The target was bacterial polyhydroxyalkanoic acid synthase.

Target sequence: MRTRREPSMQPPRLALRARLAHNASSSFRASAMSRIEIQHSHGKTPAQSRQALEEVAGKLSSRFGVRHRWDGDTLAFDGPGVDGRIAMQPGVLHVTAELGFLMSAMKGPIESEIRRVLSERFA

Starting minibinder sequence: SDEEKFKLRVKIIRETKEKMKELKKELKEAEGGNAEEILEIIKELMQEFAVLMKIFKEIVSDETFEKILKAKDKILGS

Predicted structure:
């Protein structure tokens, strides 16, 4: 059985995977990790924002196959090829996401879908 | 557009196949701990691929699907 995971206090093995994948082409994660950043303005109160963001979290989690959890006023998302956050700030949602190898090829469509879902709930 | 989404689906499938071929080649040549790490990268790639295929299934519109069906019917002489 080869399912043993290596416990490490170091940063994720992103650098190692980049080195192994580098032999094939330049499509890897080091400085090439795609990053989405969105700032979405809205007129909701903090309570309204939290309620609406719960719905957004459910939709995005289902759509992108990720899990979400709250960390104070920030939603954190993680899943295969995705490490994302939506921070609630006064009148603004600050979205960031780091994308893996295949997800990076989909950056545009992913960003568009996030913007669409936000616009539906935070008009 | 739905056609752009279809093209991206084909691109992702092609890139996954190419990367898998490279990783399988590296796995055949790997020694010791490198083999285990390459297997983990393959596993993660397949997990990403599975998520992307689910995303494409959810965002491919009925309109694009209907266009494919109509073109098929016309060719086959429905």
């Amino acid at each position: 059985m080869r399912t043993r995971r290596e416990p490490s206090m170091q940063p994720p093995r992103l650098a190692l995977r980049a080195r192994l994948a580098h032999n094939a082409s330049s499509s890897f994660r080091a400085s090439a990790m795609s990053r989405i950043e969105i700032q979405h303005s809205h007129g909701k109160t903090p309570a309204q924002s939290r309620q609406a963001l719960e719905e957004v979290a459910g939709k995005l989690s289902s759509r992108f196959g990720v899990r979400h959890r709250w960390d104070g006023d920030t939603l954190a998302f993680d899943g295969p090829g995705v490490d994302g956050r939506i921070a609630m700030q006064p009148g603004v949602l600050h979205v960031t996401a780091e994308l893996g190898f295949l997800m990076s090829a989909m950056k545009g469509p992913i960003e568009s879908e996030i913007r669409r879902v936000l616009s539906e709930r935070f008009a | 557009s739905d056609e752009e989404k279809f093209k991206l689906r084909v691109k992702i499938i092609r890139e996954t196949k190419e990367k898998m071929k490279e990783l399988k080649k590296e796995l055949k040549e790997a020694e010791g701990g490198n083999a285990e790490e390459i297997l983990e990268i393959i596993k993660e790639l397949m997990q990403e691929f599975a998520v992307l295929m689910k995303i494409f299934k959810e965002i491919v519109s009925d309109e694009t699907f209907e266009k494919i069906l109509k073109a098929k019917d016309k060719i086959l002489g429905s």

All structures and binding effects described here were predicted by computation, and none was measured in a laboratory.

## Isoleucine 55 to leucine

With isoleucine 55 changed to leucine, the binder was predicted to match its parent, the starting design. In the binder's second helix, Ile55 had rested against target Phe64. Leucine kept that contact and also reached target Arg63, but exchanging one aliphatic side chain for another of equal size apparently offered little. The mutation was not kept.

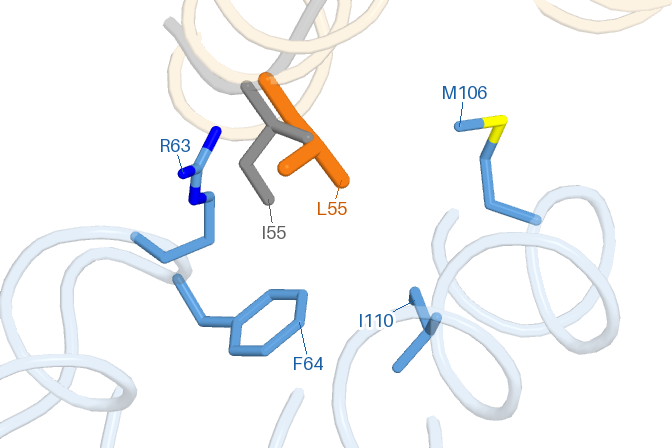
Isoleucine 55 (gray) to leucine (orange), with target Arg63, Phe64, Met106 and Ile110 in blue. Here and below, any dashes link polar atoms that lie close in one sampled model; a bond that most other predictions lack is treated as absent in the text.

## Lysine 54 to leucine

When lysine 54 to leucine was assessed, the modelled binder performed like the parent. Lys54, in the second helix, had only grazed target Ser62, and leucine found no lasting partner. Elsewhere, binder Glu44 gained a salt bridge to target Arg13, while binder Val51 lost contact with target Phe64. Lysine was retained.

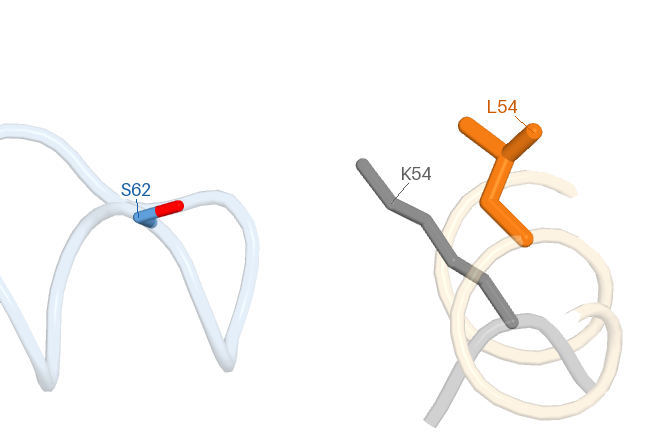
Lysine 54 to leucine, beside target Ser62.

## Glutamate 48 to methionine

The glutamate 48 to methionine variant, modelled in complex with the target, was seemingly a far weaker binder. From the second helix, Glu48 had nestled against target Pro80, Gly81, Gly100 and Leu102, and formed hydrogen bonds to the backbone of target Leu102 and Met103. The variant could not be placed reliably on the target. Methionine lacks the oxygen atoms that accept such bonds, which probably explained the loss, and the mutation was rejected.

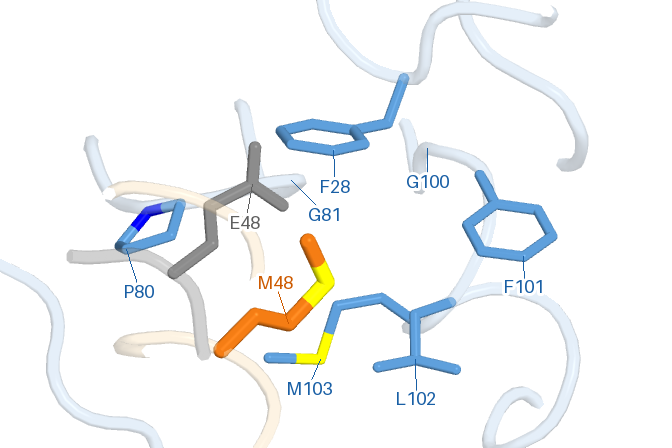
Glutamate 48 to methionine, among target Phe28, Pro80, Gly81 and Gly100 through Met103.

## Glutamate 26 to glycine

Mutating glutamate 26 to glycine was expected to leave the binder level with the parent. Neither residue made a persistent target contact from this position in the first helix. Binder Val51 lost its packing against target Phe64, and binder Glu58 its salt bridge to target Arg63, at no evident cost. The parent was unchanged.

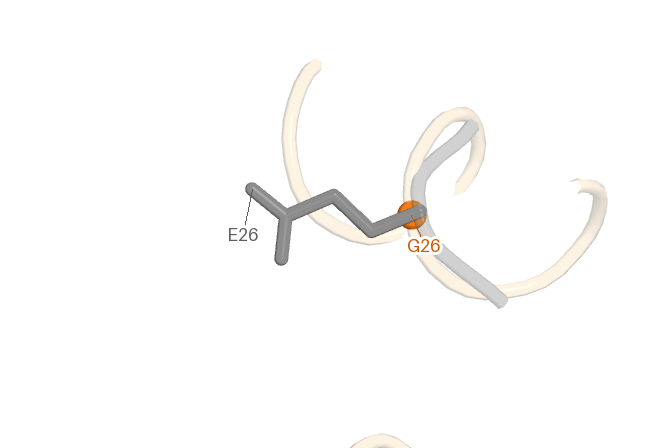
Glutamate 26 to glycine, with the parent superimposed on the new pose and no target residue near enough to draw.

## Glutamate 37 to methionine

On assessment, glutamate 37 to methionine gave predicted binding much like the parent's. Glu37, in the second helix, had lain against target Leu16, whereas methionine lay against target Leu20. Trading one leucine for its neighbour along the target helix appeared to be an even exchange, and glutamate stayed.

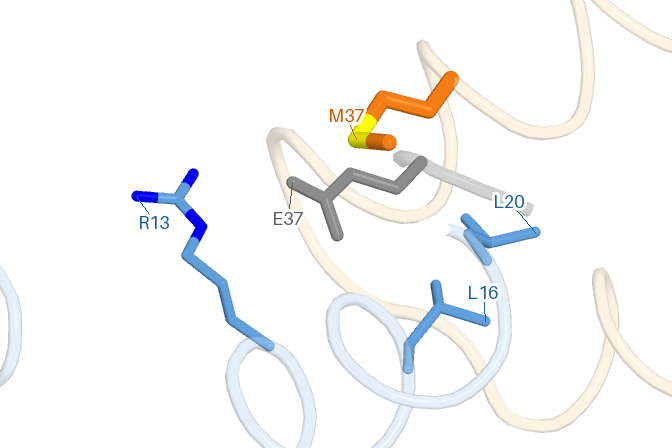
Glutamate 37 to methionine, with target Arg13, Leu16 and Leu20.

## Leucine 52 to isoleucine

In the modelled complex, the leucine 52 to isoleucine variant seemed no different as a binder. Both isomers reached from the second helix to target Leu102, Met103 and Met106, although binder Val51 lost contact with target Phe64 in the variant. This hydrophobic patch apparently tolerated either branching pattern. Leucine was kept.

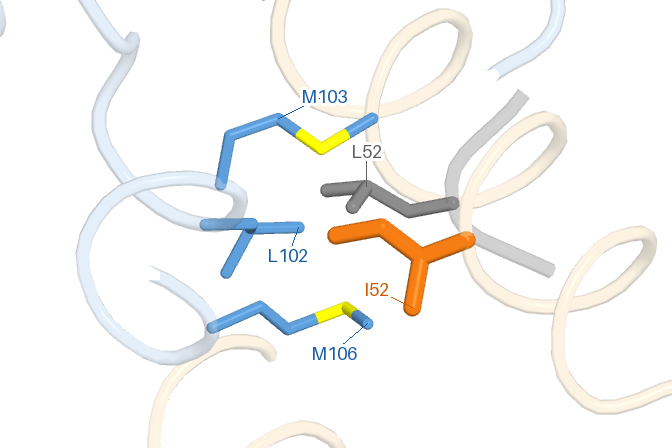
Leucine 52 to isoleucine, with target Leu102, Met103 and Met106.

## Glutamate 48 to alanine

With glutamate 48 mutated to alanine, the parent was predicted to remain the better binder. A methyl group could neither span glutamate's distance to the target loops nor form its hydrogen bonds to the backbone of target Leu102 and Met103, and no dependable binding arrangement emerged. Since short and long nonpolar side chains had both fared poorly, the missing polar tip was the likely common cause. Alanine was discarded.

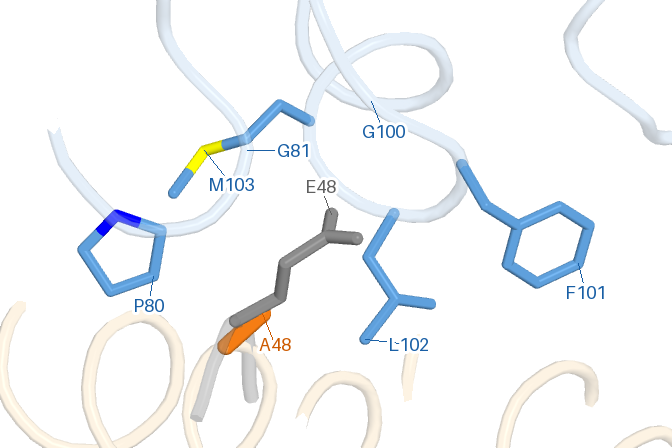
Glutamate 48 to alanine, superimposed on the parent's pose, with target Pro80, Gly81 and Gly100 through Met103.

## Glutamate 15 to methionine

When glutamate 15 to methionine was assessed, the binder far outperformed the parent in predicted binding. Glu15, in the first helix, had merely brushed target Ala105, whereas methionine packed against target Phe101, Leu102 and Ala105. A flexible, nonpolar side chain probably suited this hydrophobic surface much better than a carboxylate, which is costly to remove from water.

Hydrogen bonds also appeared from binder Lys19 to the backbone of target Leu20, and from binder Glu48 to that of target Phe101. Binder Val51 lost contact with target Phe64, and binder Glu58 lost its salt bridge to target Arg63. The Met15 variant became the new parent.

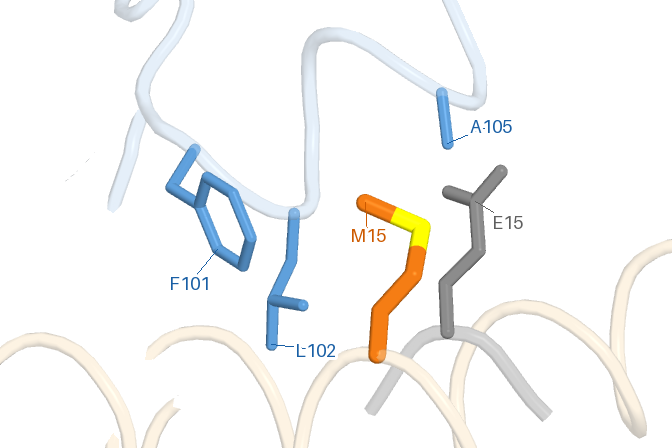
Glutamate 15 to methionine, with target Phe101, Leu102 and Ala105.

## Threonine 16 to leucine

The threonine 16 to leucine variant, modelled with the target, appeared to bind about as well as the new parent. In the first helix, threonine's glancing contact with target Leu102 became firmer packing. Binder Met15, among others, already lay against that leucine, so there was perhaps little left to gain. The mutation was not carried forward.

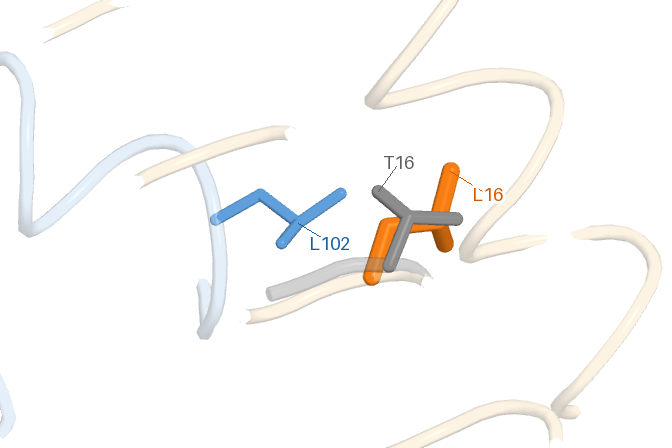
Threonine 16 to leucine, beside target Leu102.

## Leucine 45 to tryptophan

Changing leucine 45 to tryptophan was predicted to leave the parent by far the better binder. Leu45, in the second helix, had sat against target Leu102, and with tryptophan the binder's position became uncertain. The indole ring was presumably too bulky for the space, despite being largely hydrophobic. Leucine was retained.

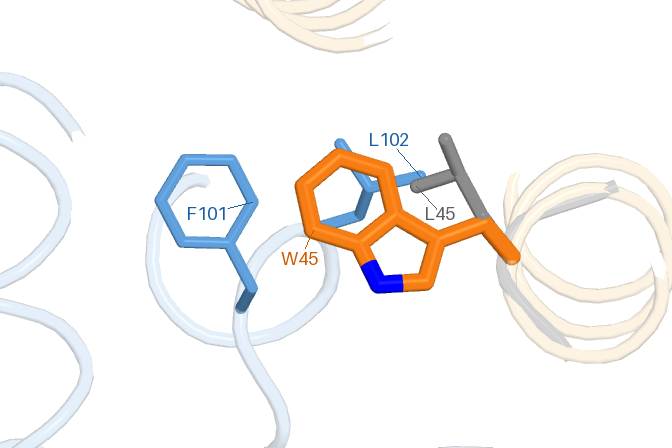
Leucine 45 to tryptophan, with target Phe101 and Leu102.

## Isoleucine 55 to aspartate

Assessed computationally, isoleucine 55 to aspartate underperformed the parent. Aspartate gave up isoleucine's contact with target Phe64 and made no stable replacement. Binder Leu52 also lost target Met106, and binder Lys19 its hydrogen bond to the backbone of target Leu20, although binder Ile12 gained contact with target Leu102. A short, charged side chain seemed ill suited to facing an aromatic ring, and the mutation was dropped.

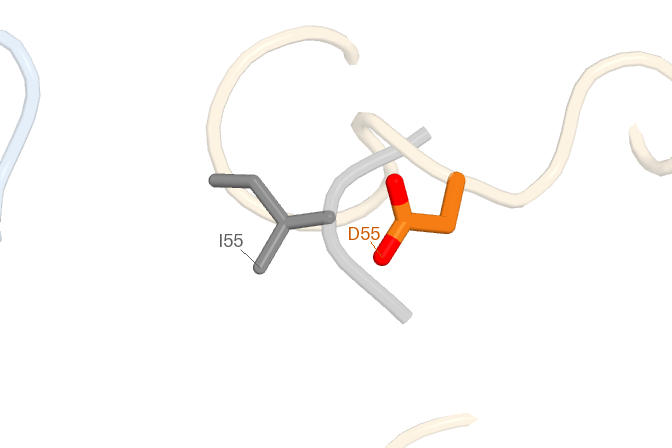
Isoleucine 55 to aspartate, with the parent overlaid on the new pose and no target residue within drawing range.

## Glutamate 22 to leucine

Modelled on the target, the glutamate 22 to leucine variant was seemingly neither stronger nor weaker as a binder. Glu22, in the first helix, had skimmed target Leu20, while leucine settled against target Asn23. Binder Glu48 lost its hydrogen bond to the backbone of target Phe101. A polar asparagine may have offered leucine little hydrophobic reward, and the parent stood.

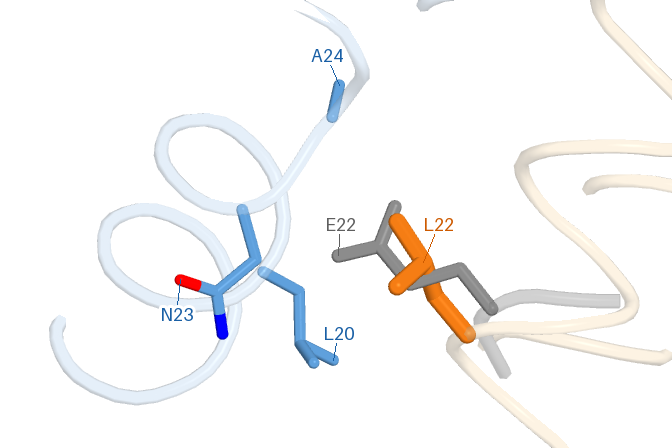
Glutamate 22 to leucine, with target Leu20, Asn23 and Ala24.

## Leucine 45 to alanine

With leucine 45 changed to alanine, the parent was expected to bind far better than the variant. Alanine scarcely reached target Leu102, against which leucine had packed. The hydrogen bonds from binder Lys19 and Glu48 to the backbone of target Leu20 and Phe101, respectively, also disappeared. Taken with the tryptophan result, this suggested that the site needed a medium-sized side chain to fill it without crowding. Leucine again stayed.

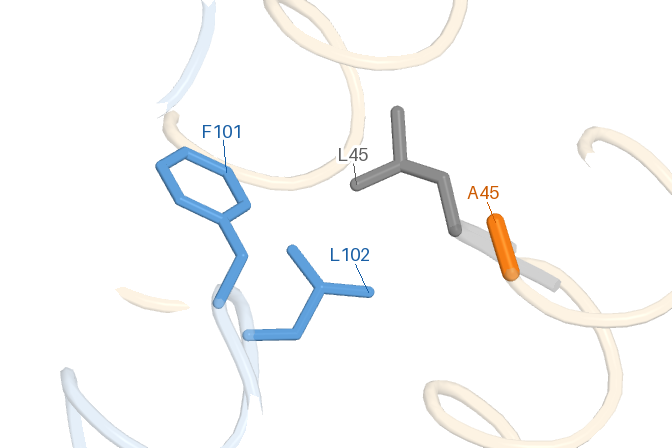
Leucine 45 to alanine, with target Phe101 and Leu102.

## Isoleucine 55 to tyrosine

When isoleucine 55 to tyrosine was assessed, the modelled binder outperformed the parent. Isoleucine had engaged only Phe64 on the target, whereas tyrosine lay against target Arg63, Phe64 and Met106. Leucine had reached target Arg63 without benefit, so the gain plausibly came from the broad aromatic ring and its extension to target Met106. Tyr55 was carried forward with Met15 in the new parent.

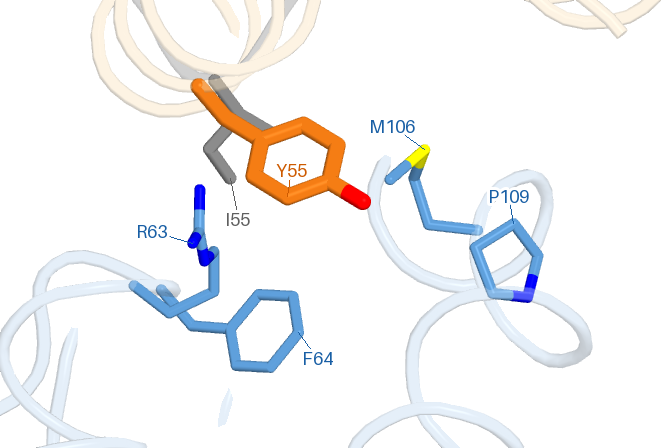
Isoleucine 55 to tyrosine, with target Arg63, Phe64, Met106 and Pro109.

## Glutamate 48 to glutamine

The glutamate 48 to glutamine variant, in its computed complex, seemed to bind much as the parent did. Although the binder shifted on the target, glutamine preserved the packing against target Pro80, Gly81, Gly100, Leu102 and Met103, and the hydrogen bonds to the backbone of the latter pair. Its amide is neutral but still accepts hydrogen bonds, implying that shape and bonding mattered more here than charge. Glutamate was kept.

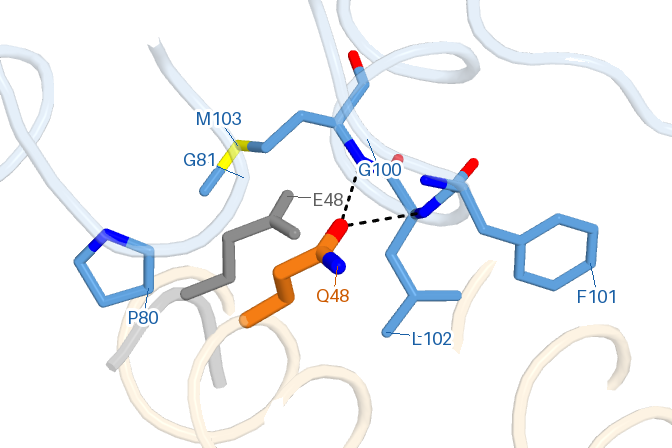
Glutamate 48 to glutamine, with target Pro80, Gly81 and Gly100 through Met103.

## Glutamate 37 to phenylalanine

Mutating glutamate 37 to phenylalanine was predicted to yield a match for the parent. In this parent, Glu37 touched target Arg13 and Leu16 and formed a salt bridge with the arginine. Phenylalanine kept only target Leu16, while the binder moved and its Ile12 met target Leu102. The salt bridge thus appeared dispensable, but the ring brought no advantage and was not adopted.

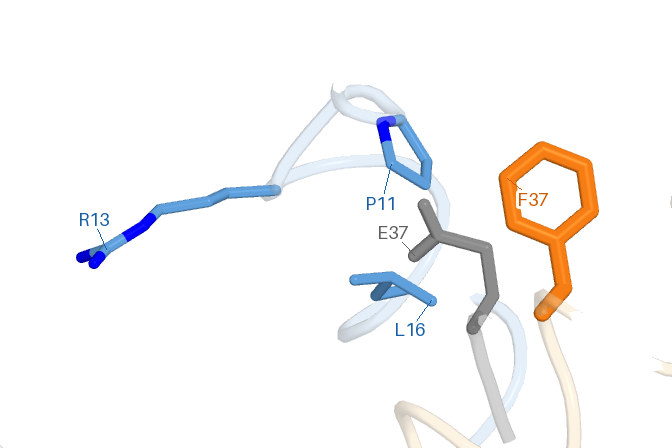
Glutamate 37 to phenylalanine, with target Pro11, Arg13 and Leu16.

## Glutamate 48 to tryptophan

On assessment, glutamate 48 to tryptophan fell far short of the parent in predicted binding. Where glutamate had fitted against the target loops and bonded to the backbone of target Leu102 and Met103, tryptophan gave no trustworthy complex. Its large ring probably crowded the site as well as lacking a suitable hydrogen-bond acceptor. The mutation was rejected.

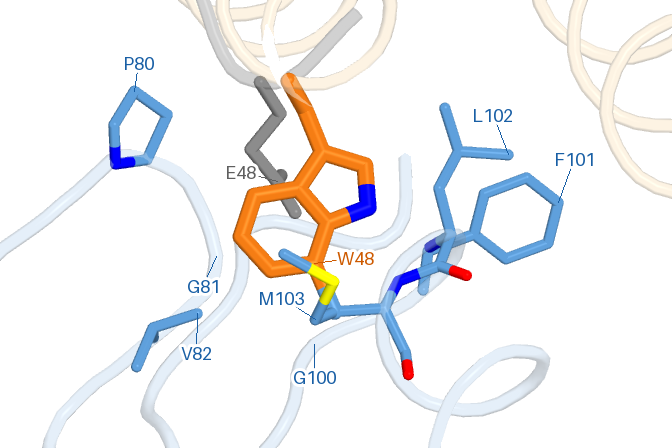
Glutamate 48 to tryptophan, with target Pro80 through Val82 and Gly100 through Met103.

## Glutamate 37 to leucine

The glutamate 37 to leucine variant, modelled in complex with the target, was seemingly no different as a binder. Leucine lost glutamate's packing and salt bridge with target Arg13 and made only faint contact with target Leu16. As with methionine and phenylalanine, the result suggested that this position contributed little. The parent was retained.

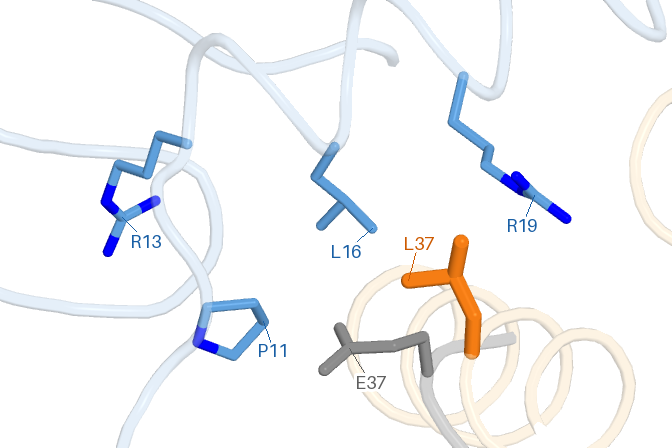
Glutamate 37 to leucine, with target Pro11, Arg13, Leu16 and Arg19.

## The resulting design and the target's preferences

The best design in the series combined glutamate 15 to methionine with isoleucine 55 to tyrosine. It was predicted to bind far better than the starting design, and its interface was modelled with confidence.

Final binder sequence: SDEEKFKLRVKIIRMTKEKMKELKKELKEAEGGNAEEILEIIKELMQEFAVLMKYFKEIVSDETFEKILKAKDKILGS

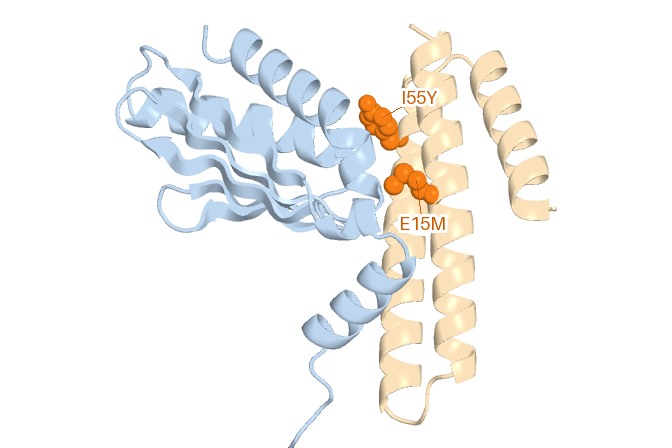
The final complex, with the target in pale blue, the binder in pale orange and the side chains of binder Met15 and Tyr55 as orange spheres.

The predictions favored a binder that covered the target's hydrophobic stretch from Phe101 to Met106 while hydrogen bonding to its backbone. Binder position 48 supplied those bonds, and appeared to need the length and polar tip of glutamate or glutamine. Around it, the preferred binder residues were methionine at 15, against target Phe101, Leu102 and Ala105; a medium-sized leucine at 45, against target Leu102; and an aromatic tyrosine at 55, spanning target Arg63, Phe64 and Met106. Leucine and isoleucine served equally at binder position 52. Binder Leu8, Ile12, Phe49, Val51 and Phe56 added to the hydrophobic face, although they were not varied.

The predictions disfavored alanine, methionine or tryptophan at binder position 48, a much smaller or larger side chain at 45, and acidic residues at 15 and 55. Extra hydrophobicity at binder positions 16, 22, 37 and 54 made no clear difference, so nonpolar side chains were favored chiefly where they extended the binder's coverage of the target's central hydrophobic patch.